# Mutations in an antibody Fv against glutaredoxin

The target was glutaredoxin: MTEQARDTEALIRDQIAKHPVLLYMKGTPQFPQCGFSARAVEALSQIGRPFAYVNILENPDIRATLPKIANWPTFPQLWVNGELIGGSDIMLEMFQNGELKPLVEQYSAAPEA

The starting Fv, numbered sequentially along each chain, was: VH: QVQLQESGPGLVKPSETLSLTCTVSGFSISGNVWHWVRQAPGKGLEWLGVIAGEDEAIYNTPFTSRLTISVDTSKNQFSLKLSSVTAADTAVYYCARLGAFSKFHWGQGTLVTVSS VL: EIVLTQSPDFQSVTPKEKVTITCRASQSIDRYLHWYQQKPDQSPKLLIKHASTLASGIPSRFSGSGSGTDFTLTINSLEAEDAATYYCQQQYSLPLTFGQGTKLEIK

In silico complex, binder last:
């Protein structure tokens, strides 16, 4: 009987379904805890749209489980509309090519004035 | 254009180690995710494993005792070693990058034959 | 491990006809199923991602449908260049798995 083994996976799948733009990262957007997470946040913040985040350093069960769900063994991870977009290098490439902004804007509305 | 190129011996003897290298151009090995997939002649595709940067690889269950995937960041390469091979390991081996939008970017593939 | 079973294994088809290929998953994989086309001596080519989203550069005669356990690839008005082997693949969880393939030939 391993009831607990399924709770973290269900949580992660609920998070990626519930949040249109979601960043799994080391640290927080205000205080990133690694250079890859800092670059990811920098790119997203310049777009100027709301996004959710999960600090995997404070969530070791998510850190251990997400790689199997994502097929992506490292962090950060950007998820948009239930789809893994990639980590920091892919995010930066898409940002510099002008692809990241319209993707994020499709799923995250501008803040209300 | 192919940005991933597999290389290694095309013939390996039974019981020996199959060793392949994937040379990557246009992308850094660090910050990206690298897969190996194989296809026996006339058969379907079989996923072998994944690695990101110099982190531990994740292997498909049947291969956990025989397969090693590793990265050489200085050469921008990742590699596969499969020990104790048999004729059942004869296949085209593909390296691949998992890119944005869930899209694999595949190498051309290289045939490895296991034969005396 | 999530098993994907395709049907049929093989089909010989007249040009311009509609072709339907199915894929059944051994458990729910939501929409996280992809379809690939593979021609001889070539690497796989993505046609459909997430059950129904057409990949960039793929002709609109290809479409996909389904969710959960039952998925369908449809080719409306088959063209000669569509002769290939087709695979479904799940990206719901590791290990990644593929269907056994469906080979299409032009009569």
């Amino acid at each position: 009987m391993t009831e607990q083994a399924r709770d973290t996976e269900a949580l992660i799948r609920d998070q990626i379904a519930k949040h249109p733009v979601l960043l799994y990262m080391k640290g927080t957007p205000q205080f990133p805890q690694c250079g890859f997470s800092a670059r990811a946040v920098e790119a997203l913040s310049q777009i100027g749209r709301p996004f959710a985040y999960v600090n995997i350093l404070e969530n070791p069960d998510i850190r251990a489980t997400l790689p199997k769900i994502a097929n992506w063994p490292t962090f950060p991870q950007l998820w948009v509309n239930g789809e893994l977009i990639g980590g920091s290098d892919i995010m930066l490439e898409m940002f510099q090519n002008g692809e990241l902004k319209p993707l994020v804007e499709q799923y995250s509305a501008a803040p209300e004035a | 254009q192919v940005q991933l190129q597999e290389s290694g011996p095309g013939l390996v003897k039974p019981s020996e180690t199959l060793s392949l290298t994937c040379t990557v151009s246009g992308f850094s090995i660090s910050g990206n995710v690298w897969h190996w997939v194989r296809q026996a002649p006339g058969k379907g595709l079989e996923w072998l494993g994944v690695i990101a940067g110099e982190d531990e690889a994740i292997y498909n269950t049947p291969f956990t005792s025989r397969l090693t995937i590793s990265v050489d960041t200085s050469k921008n390469q990742f590699s596969l070693k499969l020990s104790s091979v048999t004729a059942a390991d004869t296949a085209v081996y593909y390296c691949a990058r998992l890119g944005a939008f869930s899209k694999f970017h595949w190498g051309q593939g290289t045939l490895v034959t296991v034969s005396s | 491990e999530i098993v994907l079973t395709q049907s049929p294994d093989f089909q010989s088809v007249t040009p311009k006809e509609k072709v339907t290929i199915t894929c059944r998953a051994s458990q729910s994989i939501d929409r996280y199923l992809h379809w690939y086309q593979q021609k001889p001596d070539q690497s796989p080519k993505l046609l459909i991602k997430h059950a129904s989203t057409l990949a960039s550069g793929i002709p609109s005669r290809f479409s996909g449908s389904g969710s959960g356990t039952d998925f369908t690839l449809t080719i409306n008005s088959l063209e000669a260049e569509d002769a290939a082997t087709y695979y479904c693949q799940q990206q719901y969880s590791l290990p990644l798995t593929f269907g056994q393939g469906t080979k299409l030939e032009i009569k």

All structures and binding effects described here were predicted by computation, and none was measured.

1. The first mutant changed heavy-chain Ser30 to Met, at a CDR-H1 position with no steady target contact. Predicted binding was essentially unchanged, and the starting design remained the running best. The methionine only grazed target Asp89, so it probably lay too far out to bury useful surface.

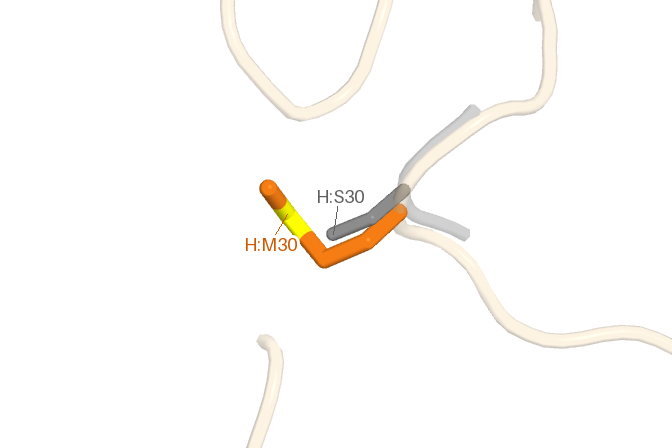
Heavy-chain Ser30 to Met is shown with the old side chain gray and the new one orange; target residues, otherwise blue, are too distant to appear. Throughout, dashed lines are the polar contacts of just the one model drawn; some don't hold up in repeat predictions, and the text doesn't count them.

2. Heavy-chain Phe101 to Leu replaced a CDR-H3 ring that lay against target Glu83, Ile85, Met94 and Leu103. Predicted affinity decreased, and the phenylalanine stayed. The mutant could not be placed reliably on the target, so its contacts were unknown, and poorer filling of this largely nonpolar patch was only a tentative explanation.

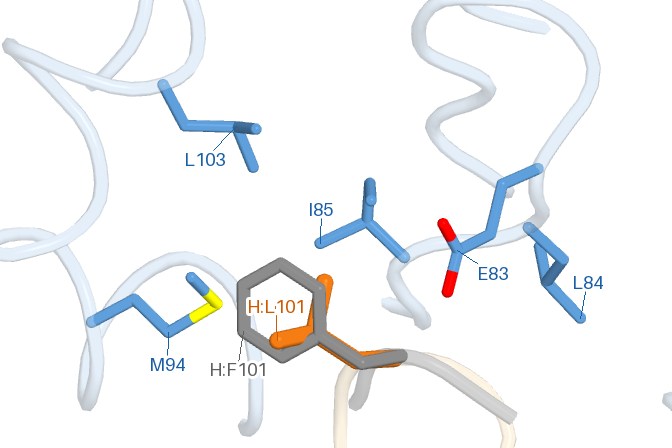
Heavy-chain Phe101 to Leu is shown with target Glu83, Leu84, Ile85, Met94 and Leu103.

3. Light-chain Ser93 to Tyr altered a CDR-L3 residue that only brushed target Arg13, Lys68 and Asn71. This mutant was predicted to bind far more tightly and became the running best. The tyrosine packed against target Glu9, Lys68 and Ile69, probably covering helical surface that serine was too small to reach. Elsewhere, heavy-chain Ala100 gained contact with target Ile90, and heavy-chain Phe101 formed a backbone-to-backbone hydrogen bond with target Ile85.

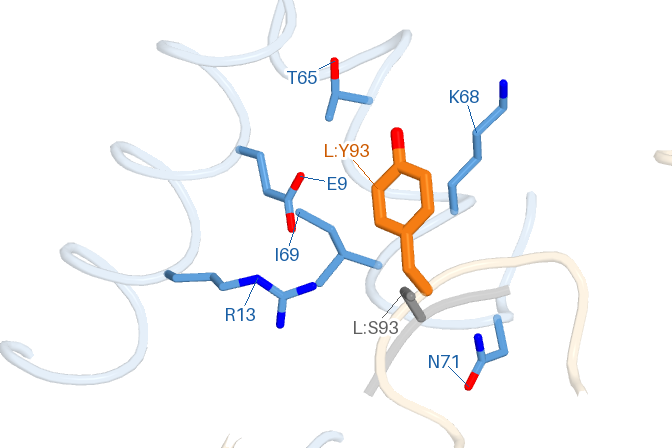
Light-chain Ser93 to Tyr is shown among target Glu9, Arg13, Thr65, Lys68, Ile69 and Asn71.

4. Heavy-chain Ala100 to Pro changed the CDR-H3 residue resting on target Ile90. Predicted affinity stayed about level, and alanine was retained. The proline lay against target Ile85 instead. Heavy-chain Glu56 gained packing with target Pro73 and Thr74, and heavy-chain Ile58 with Pro73. Meanwhile, heavy-chain Asp55 lost its hydrogen bond to target Thr74, and heavy-chain Phe101 lost its backbone bond to target Ile85 and its contact with Met94. These shifts may have offset one another.

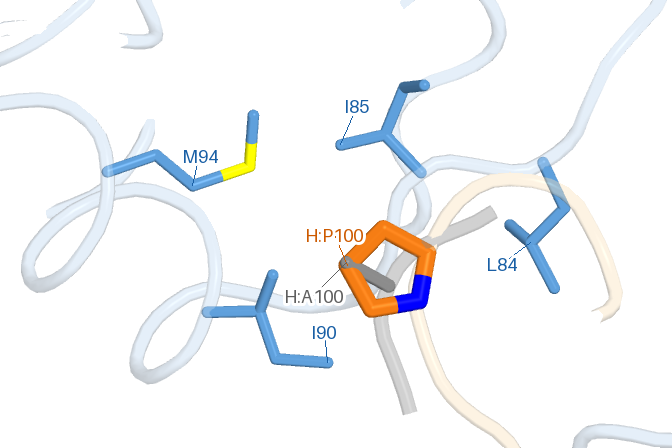
Heavy-chain Ala100 to Pro appears beside target Leu84, Ile85, Ile90 and Met94.

5. Heavy-chain Ala52 to Gly removed a CDR-H2 methyl group that sat against target Pro73 and Thr74. Predicted binding was improved, and the mutation joined light-chain Tyr93 in the running best. Glycine scarcely touched those two residues, but heavy-chain Glu56 now packed against both, while heavy-chain Asp55 lost its hydrogen bond to target Thr74. Extra room or backbone freedom may have let the loops fit together better. The Glu56 contacts were not a sufficient explanation, since they had also appeared in mutant 4 without benefit.

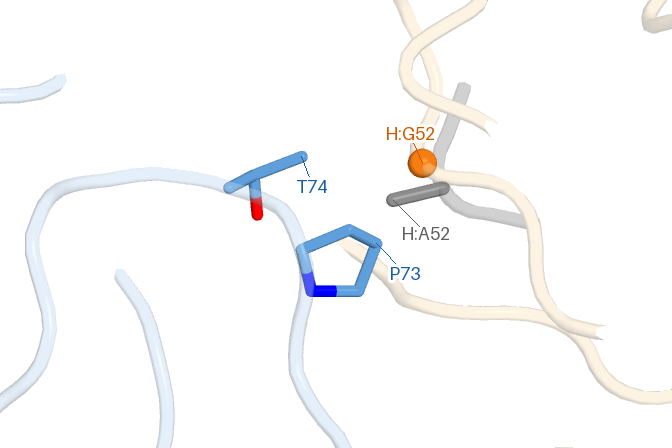
Heavy-chain Ala52 to Gly is shown next to target Pro73 and Thr74.

6. Heavy-chain Glu56 to Asp shortened the CDR-H2 side chain lying on target Pro73 and Thr74 while preserving its charge. There was little change in predicted affinity, so the running best kept glutamate. Aspartate packed only against Pro73, suggesting that the Thr74 contact contributed little.

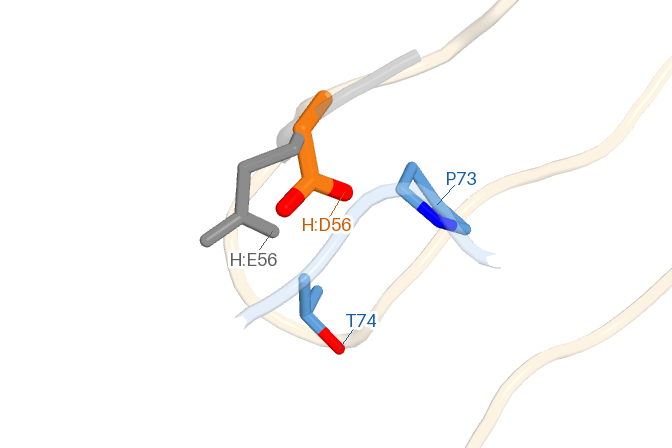
Heavy-chain Glu56 to Asp is drawn with target Pro73 and Thr74.

7. Light-chain Leu94 to Lys replaced a CDR-L3 residue that packed against target Lys68 and Asn71 and shared a backbone hydrogen bond with Lys68. The mutant was predicted to bind more weakly and was dropped. The lysine kept both interactions with Lys68 but not the packing on Asn71. Target Asn71 also lost contacts with heavy-chain His35 and Leu98, and target Ile85 lost its backbone bond to heavy-chain Phe101. Target Glu93 gained packing from heavy-chain Phe27 and a salt bridge from heavy-chain Arg97. The likely costs were a looser fit around Asn71 and a positive charge beside target Lys68.

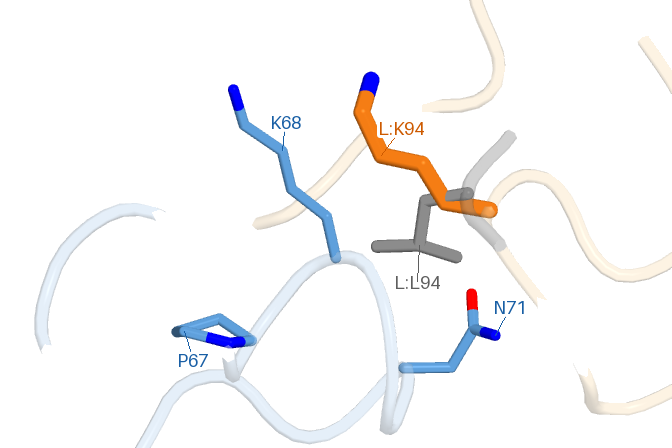
Light-chain Leu94 to Lys appears with target Pro67, Lys68 and Asn71.

8. Heavy-chain Phe101 to Leu was tried again, now in a design where the phenylalanine touched target Glu83, Ile85, Met94 and Leu103 and made backbone-to-backbone hydrogen bonds with Leu84 and Ile85. Predicted affinity decreased sharply, leaving the running best as it was. Leucine retained only the packing against Glu83. The larger ring probably both filled the nonpolar patch and held the CDR-H3 backbone alongside the target strand.

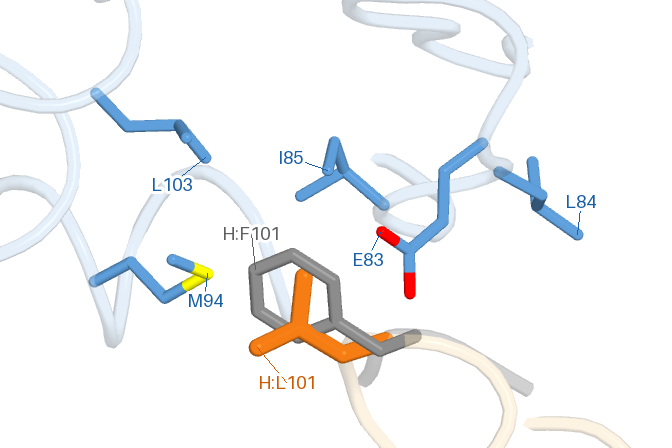
Heavy-chain Phe101 to Leu is drawn among target Glu83, Leu84, Ile85, Met94 and Leu103.

9. Light-chain Tyr93 to Ser restored the starting residue in place of the ring lying on target Glu9, Lys68 and Ile69. Predicted binding was greatly reduced, and tyrosine was kept. Serine made only glancing contact with target Arg13, Lys68, Ile69 and Asn71. This mirrored mutant 3 and suggested that the ring's packing still mattered with heavy-chain Gly52 present.

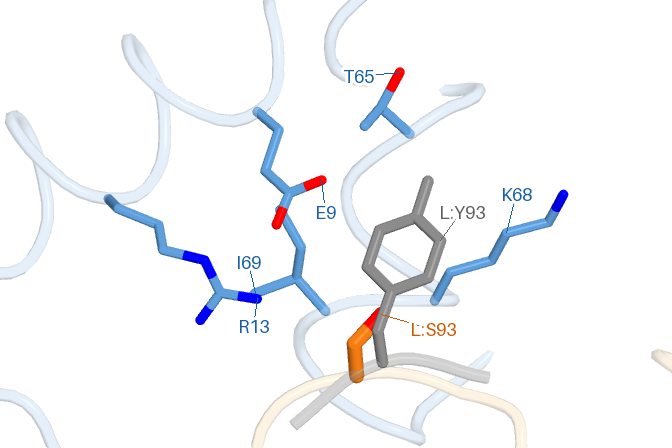
Light-chain Tyr93 to Ser is shown with target Glu9, Arg13, Thr65, Lys68 and Ile69.

10. Light-chain His50 to Tyr enlarged a CDR-L2 ring that rested on target Glu83. Predicted affinity decreased, so histidine remained. The tyrosine kept that packing and added a hydrogen bond to the backbone of target Leu84. Light-chain Arg31 also formed a salt bridge with target Glu83, and heavy-chain Phe27 reached target Glu93. However, heavy-chain Phe101 lost its packing on Glu83 and its backbone bond to target Ile85, and heavy-chain His35 lost its bond to target Asn71. The larger ring may have won its hydrogen bond at the expense of the heavy chain's fit.

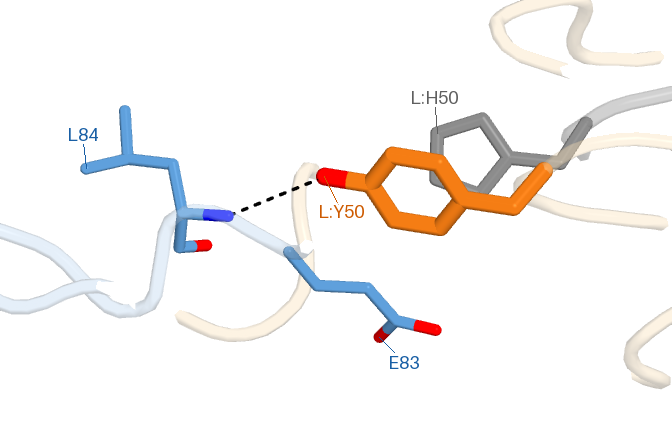
Light-chain His50 to Tyr appears beside target Glu83 and Leu84.

11. Heavy-chain His35 to Arg changed a CDR-H1 residue hydrogen-bonded to the backbone of target Asn71. The mutant was predicted to bind far more weakly and was not carried forward. Arginine kept that bond and added one to the Asn71 side chain. Heavy-chain Lys103 gained packing on target Ile90 and Glu93, with a salt bridge to the latter. Yet heavy-chain Leu98 came away from target Asn71 and Trp72, and light-chain Gln91 lost its hydrogen bond to Asn71. The long, charged side chain probably crowded its neighbors at a closely packed site.

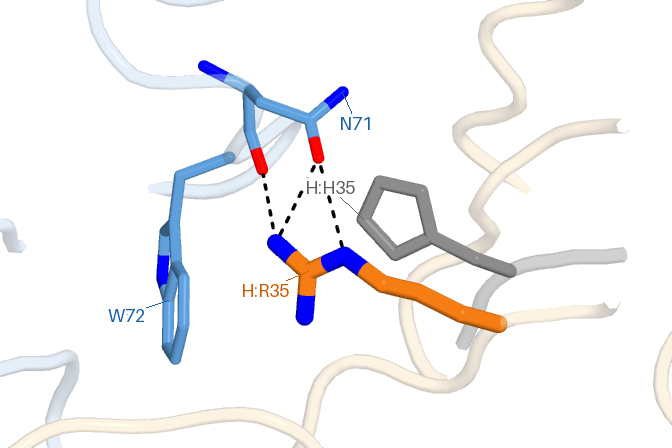
Heavy-chain His35 to Arg is shown with target Asn71 and Trp72.

12. Heavy-chain Gly31 to Tyr put a ring at a CDR-H1 position that had only skimmed target Trp72 and Asp89. Predicted binding was reduced, and glycine stayed. The tyrosine packed against target Phe36 and Asp89, and heavy-chain Phe27 also reached Asp89. These added contacts did not explain the result, although the loop may have needed a backbone shape that glycine adopts more easily.

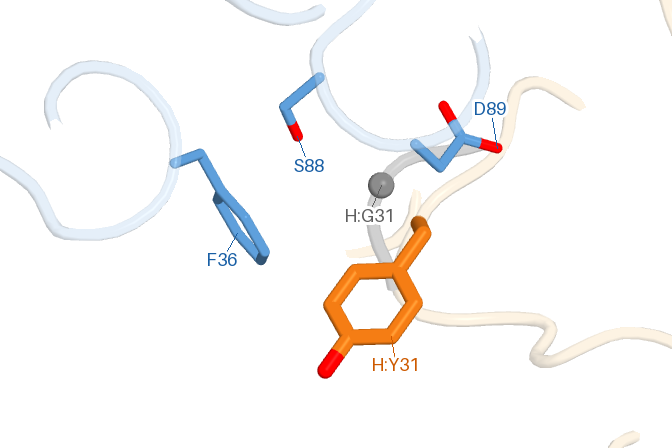
Heavy-chain Gly31 to Tyr is drawn near target Phe36, Ser88 and Asp89.

13. Heavy-chain Ala100 to Ile added branched bulk where CDR-H3 touched target Ile90. This mutant was predicted to bind more weakly than the running best and was set aside. Isoleucine contacted target Ile90 and Met94, while heavy-chain Phe101 lost Met94 and its backbone bond to target Ile85. Proline had caused those same losses without a penalty, so the difference may have lain in the bulk of isoleucine.

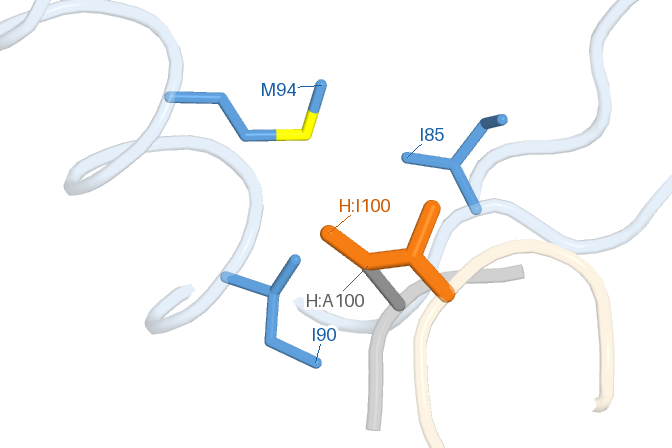
Heavy-chain Ala100 to Ile appears with target Ile85, Ile90 and Met94.

14. Heavy-chain Glu56 to Thr removed the charge from the CDR-H2 residue lying against target Pro73 and Thr74. Predicted binding was about the same, and the running best stood. Threonine preserved both contacts. Together with the aspartate mutant, this suggested that neither a negative charge nor a long side chain was needed here.

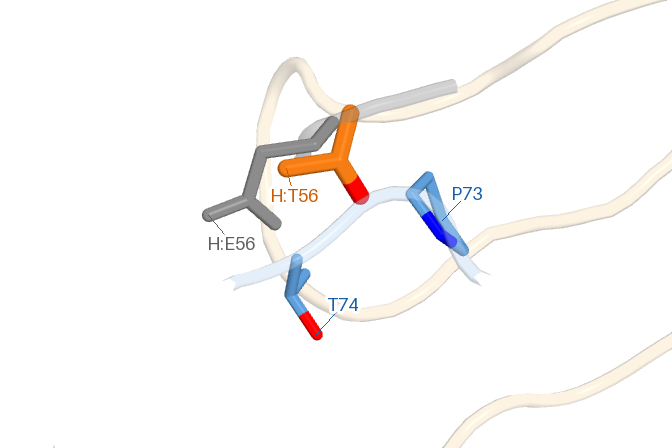
Heavy-chain Glu56 to Thr is shown beside target Pro73 and Thr74.

15. Heavy-chain Val33 to Phe enlarged a CDR-H1 side chain seated on target Trp72 and Pro73. A large decrease in predicted affinity followed, and valine was retained. Phenylalanine touched both residues and reached target Thr74, but heavy-chain Glu56 lost its own Thr74 contact, and heavy-chain Phe101 lost its backbone bond to target Ile85. The ring was probably too large for a space that valine already filled.

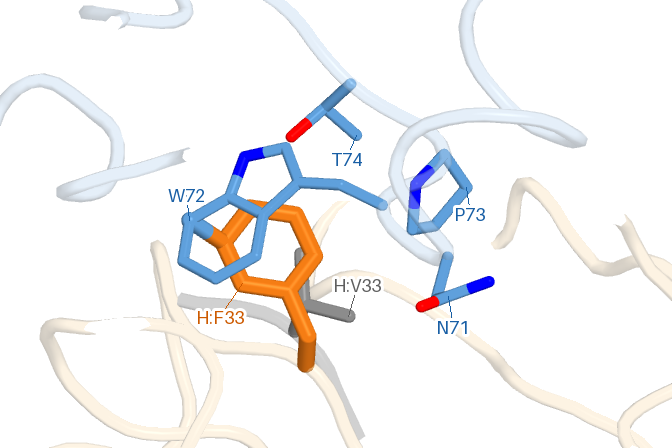
Heavy-chain Val33 to Phe is drawn with target Asn71, Trp72, Pro73 and Thr74.

16. Heavy-chain Gly99 to Gln added a side chain where CDR-H3 passed lightly over target Trp72, Ile85 and Ile90. Predicted binding was reduced, and the mutation was discarded. Glutamine packed against Trp72, while light-chain Leu96 lost contact with target Asn71 and heavy-chain Phe101 lost its backbone bond to target Ile85. Glycine's small size or flexibility may have been what let the loop sit closely.

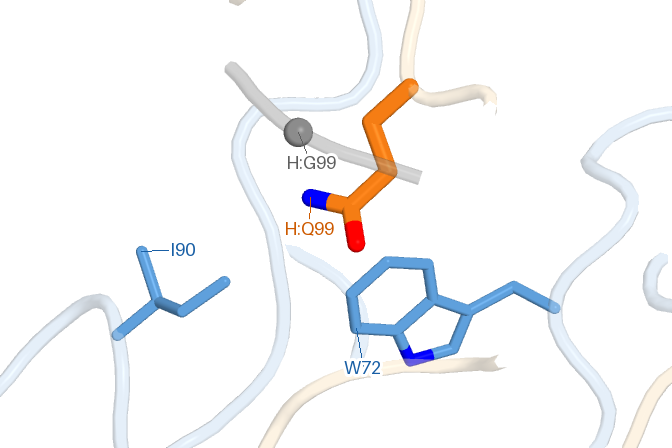
Heavy-chain Gly99 to Gln is shown near target Trp72 and Ile90, with the old binder superimposed on the new pose.

17. Light-chain Gln91 to Tyr replaced a CDR-L3 residue hydrogen-bonded to target Asn71. Predicted affinity increased, making this mutant the running best. The tyrosine bonded to target Glu83 instead, and that glutamate lost its salt bridge to light-chain Lys49. Heavy-chain Phe27 gained packing on target Glu93, as did heavy-chain Ala100 on target Ile85. The rigid ring may have filled space while presenting its hydroxyl to the carboxylate. Heavy-chain Phe101 lost its contact with target Met94 and its backbone bond to Ile85, so neither appeared essential.

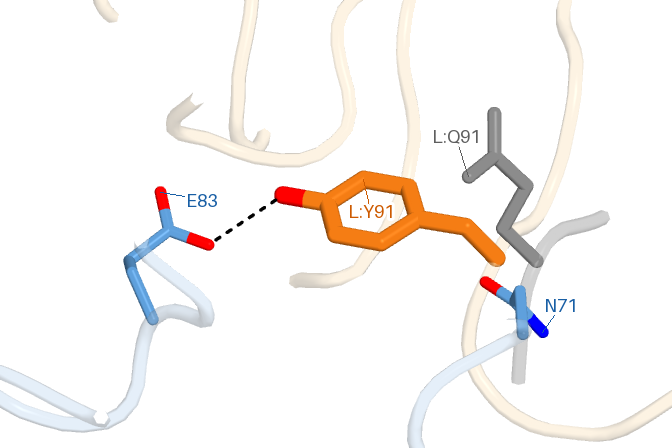
Light-chain Gln91 to Tyr appears with target Asn71 and Glu83.

The best design overall combined light-chain Ser93 to Tyr, heavy-chain Ala52 to Gly and light-chain Gln91 to Tyr. It was predicted to bind far more tightly than the starting Fv, and its interface was modelled with confidence.

Its sequence was: VH: QVQLQESGPGLVKPSETLSLTCTVSGFSISGNVWHWVRQAPGKGLEWLGVIGGEDEAIYNTPFTSRLTISVDTSKNQFSLKLSSVTAADTAVYYCARLGAFSKFHWGQGTLVTVSS VL: EIVLTQSPDFQSVTPKEKVTITCRASQSIDRYLHWYQQKPDQSPKLLIKHASTLASGIPSRFSGSGSGTDFTLTINSLEAEDAATYYCQQYYYLPLTFGQGTKLEIK

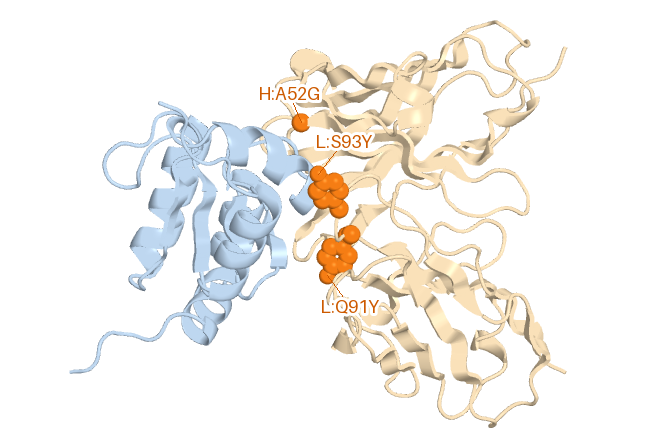
The final complex is shown with the target pale blue, the binder pale orange and the side chains that differ from the start as orange spheres.

The predictions favored aromatic side chains at three positions. Heavy-chain Phe101 lay on target Glu83, Ile85 and Leu103 with its backbone bonded to Leu84, and leucine was a poor substitute. Light-chain Tyr93 covered target Glu9, Lys68 and Ile69, and light-chain Tyr91 offered a hydrogen bond to target Glu83, alongside light-chain His50.

Around the target loop from Asn71 to Thr74, the predictions favored a close fit with modest, mostly nonpolar side chains. Heavy-chain Val33 and Leu98 and light-chain Leu94 and Leu96 supplied packing, and heavy-chain His35 bonded to the Asn71 backbone. Glycine was preferred to the alternatives tried at heavy-chain positions 31, 52 and 99, and alanine or proline suited position 100. Heavy-chain positions 30 and 56 tolerated the mutations tested.

The changes to avoid, by these predictions, were added bulk at heavy-chain positions 31, 33, 99 and 100 or light-chain position 50, and long, positively charged side chains at heavy-chain position 35 or light-chain position 94. Several of these made new contacts while predicted affinity decreased, so an added contact was best judged together with its effect on the surrounding fit.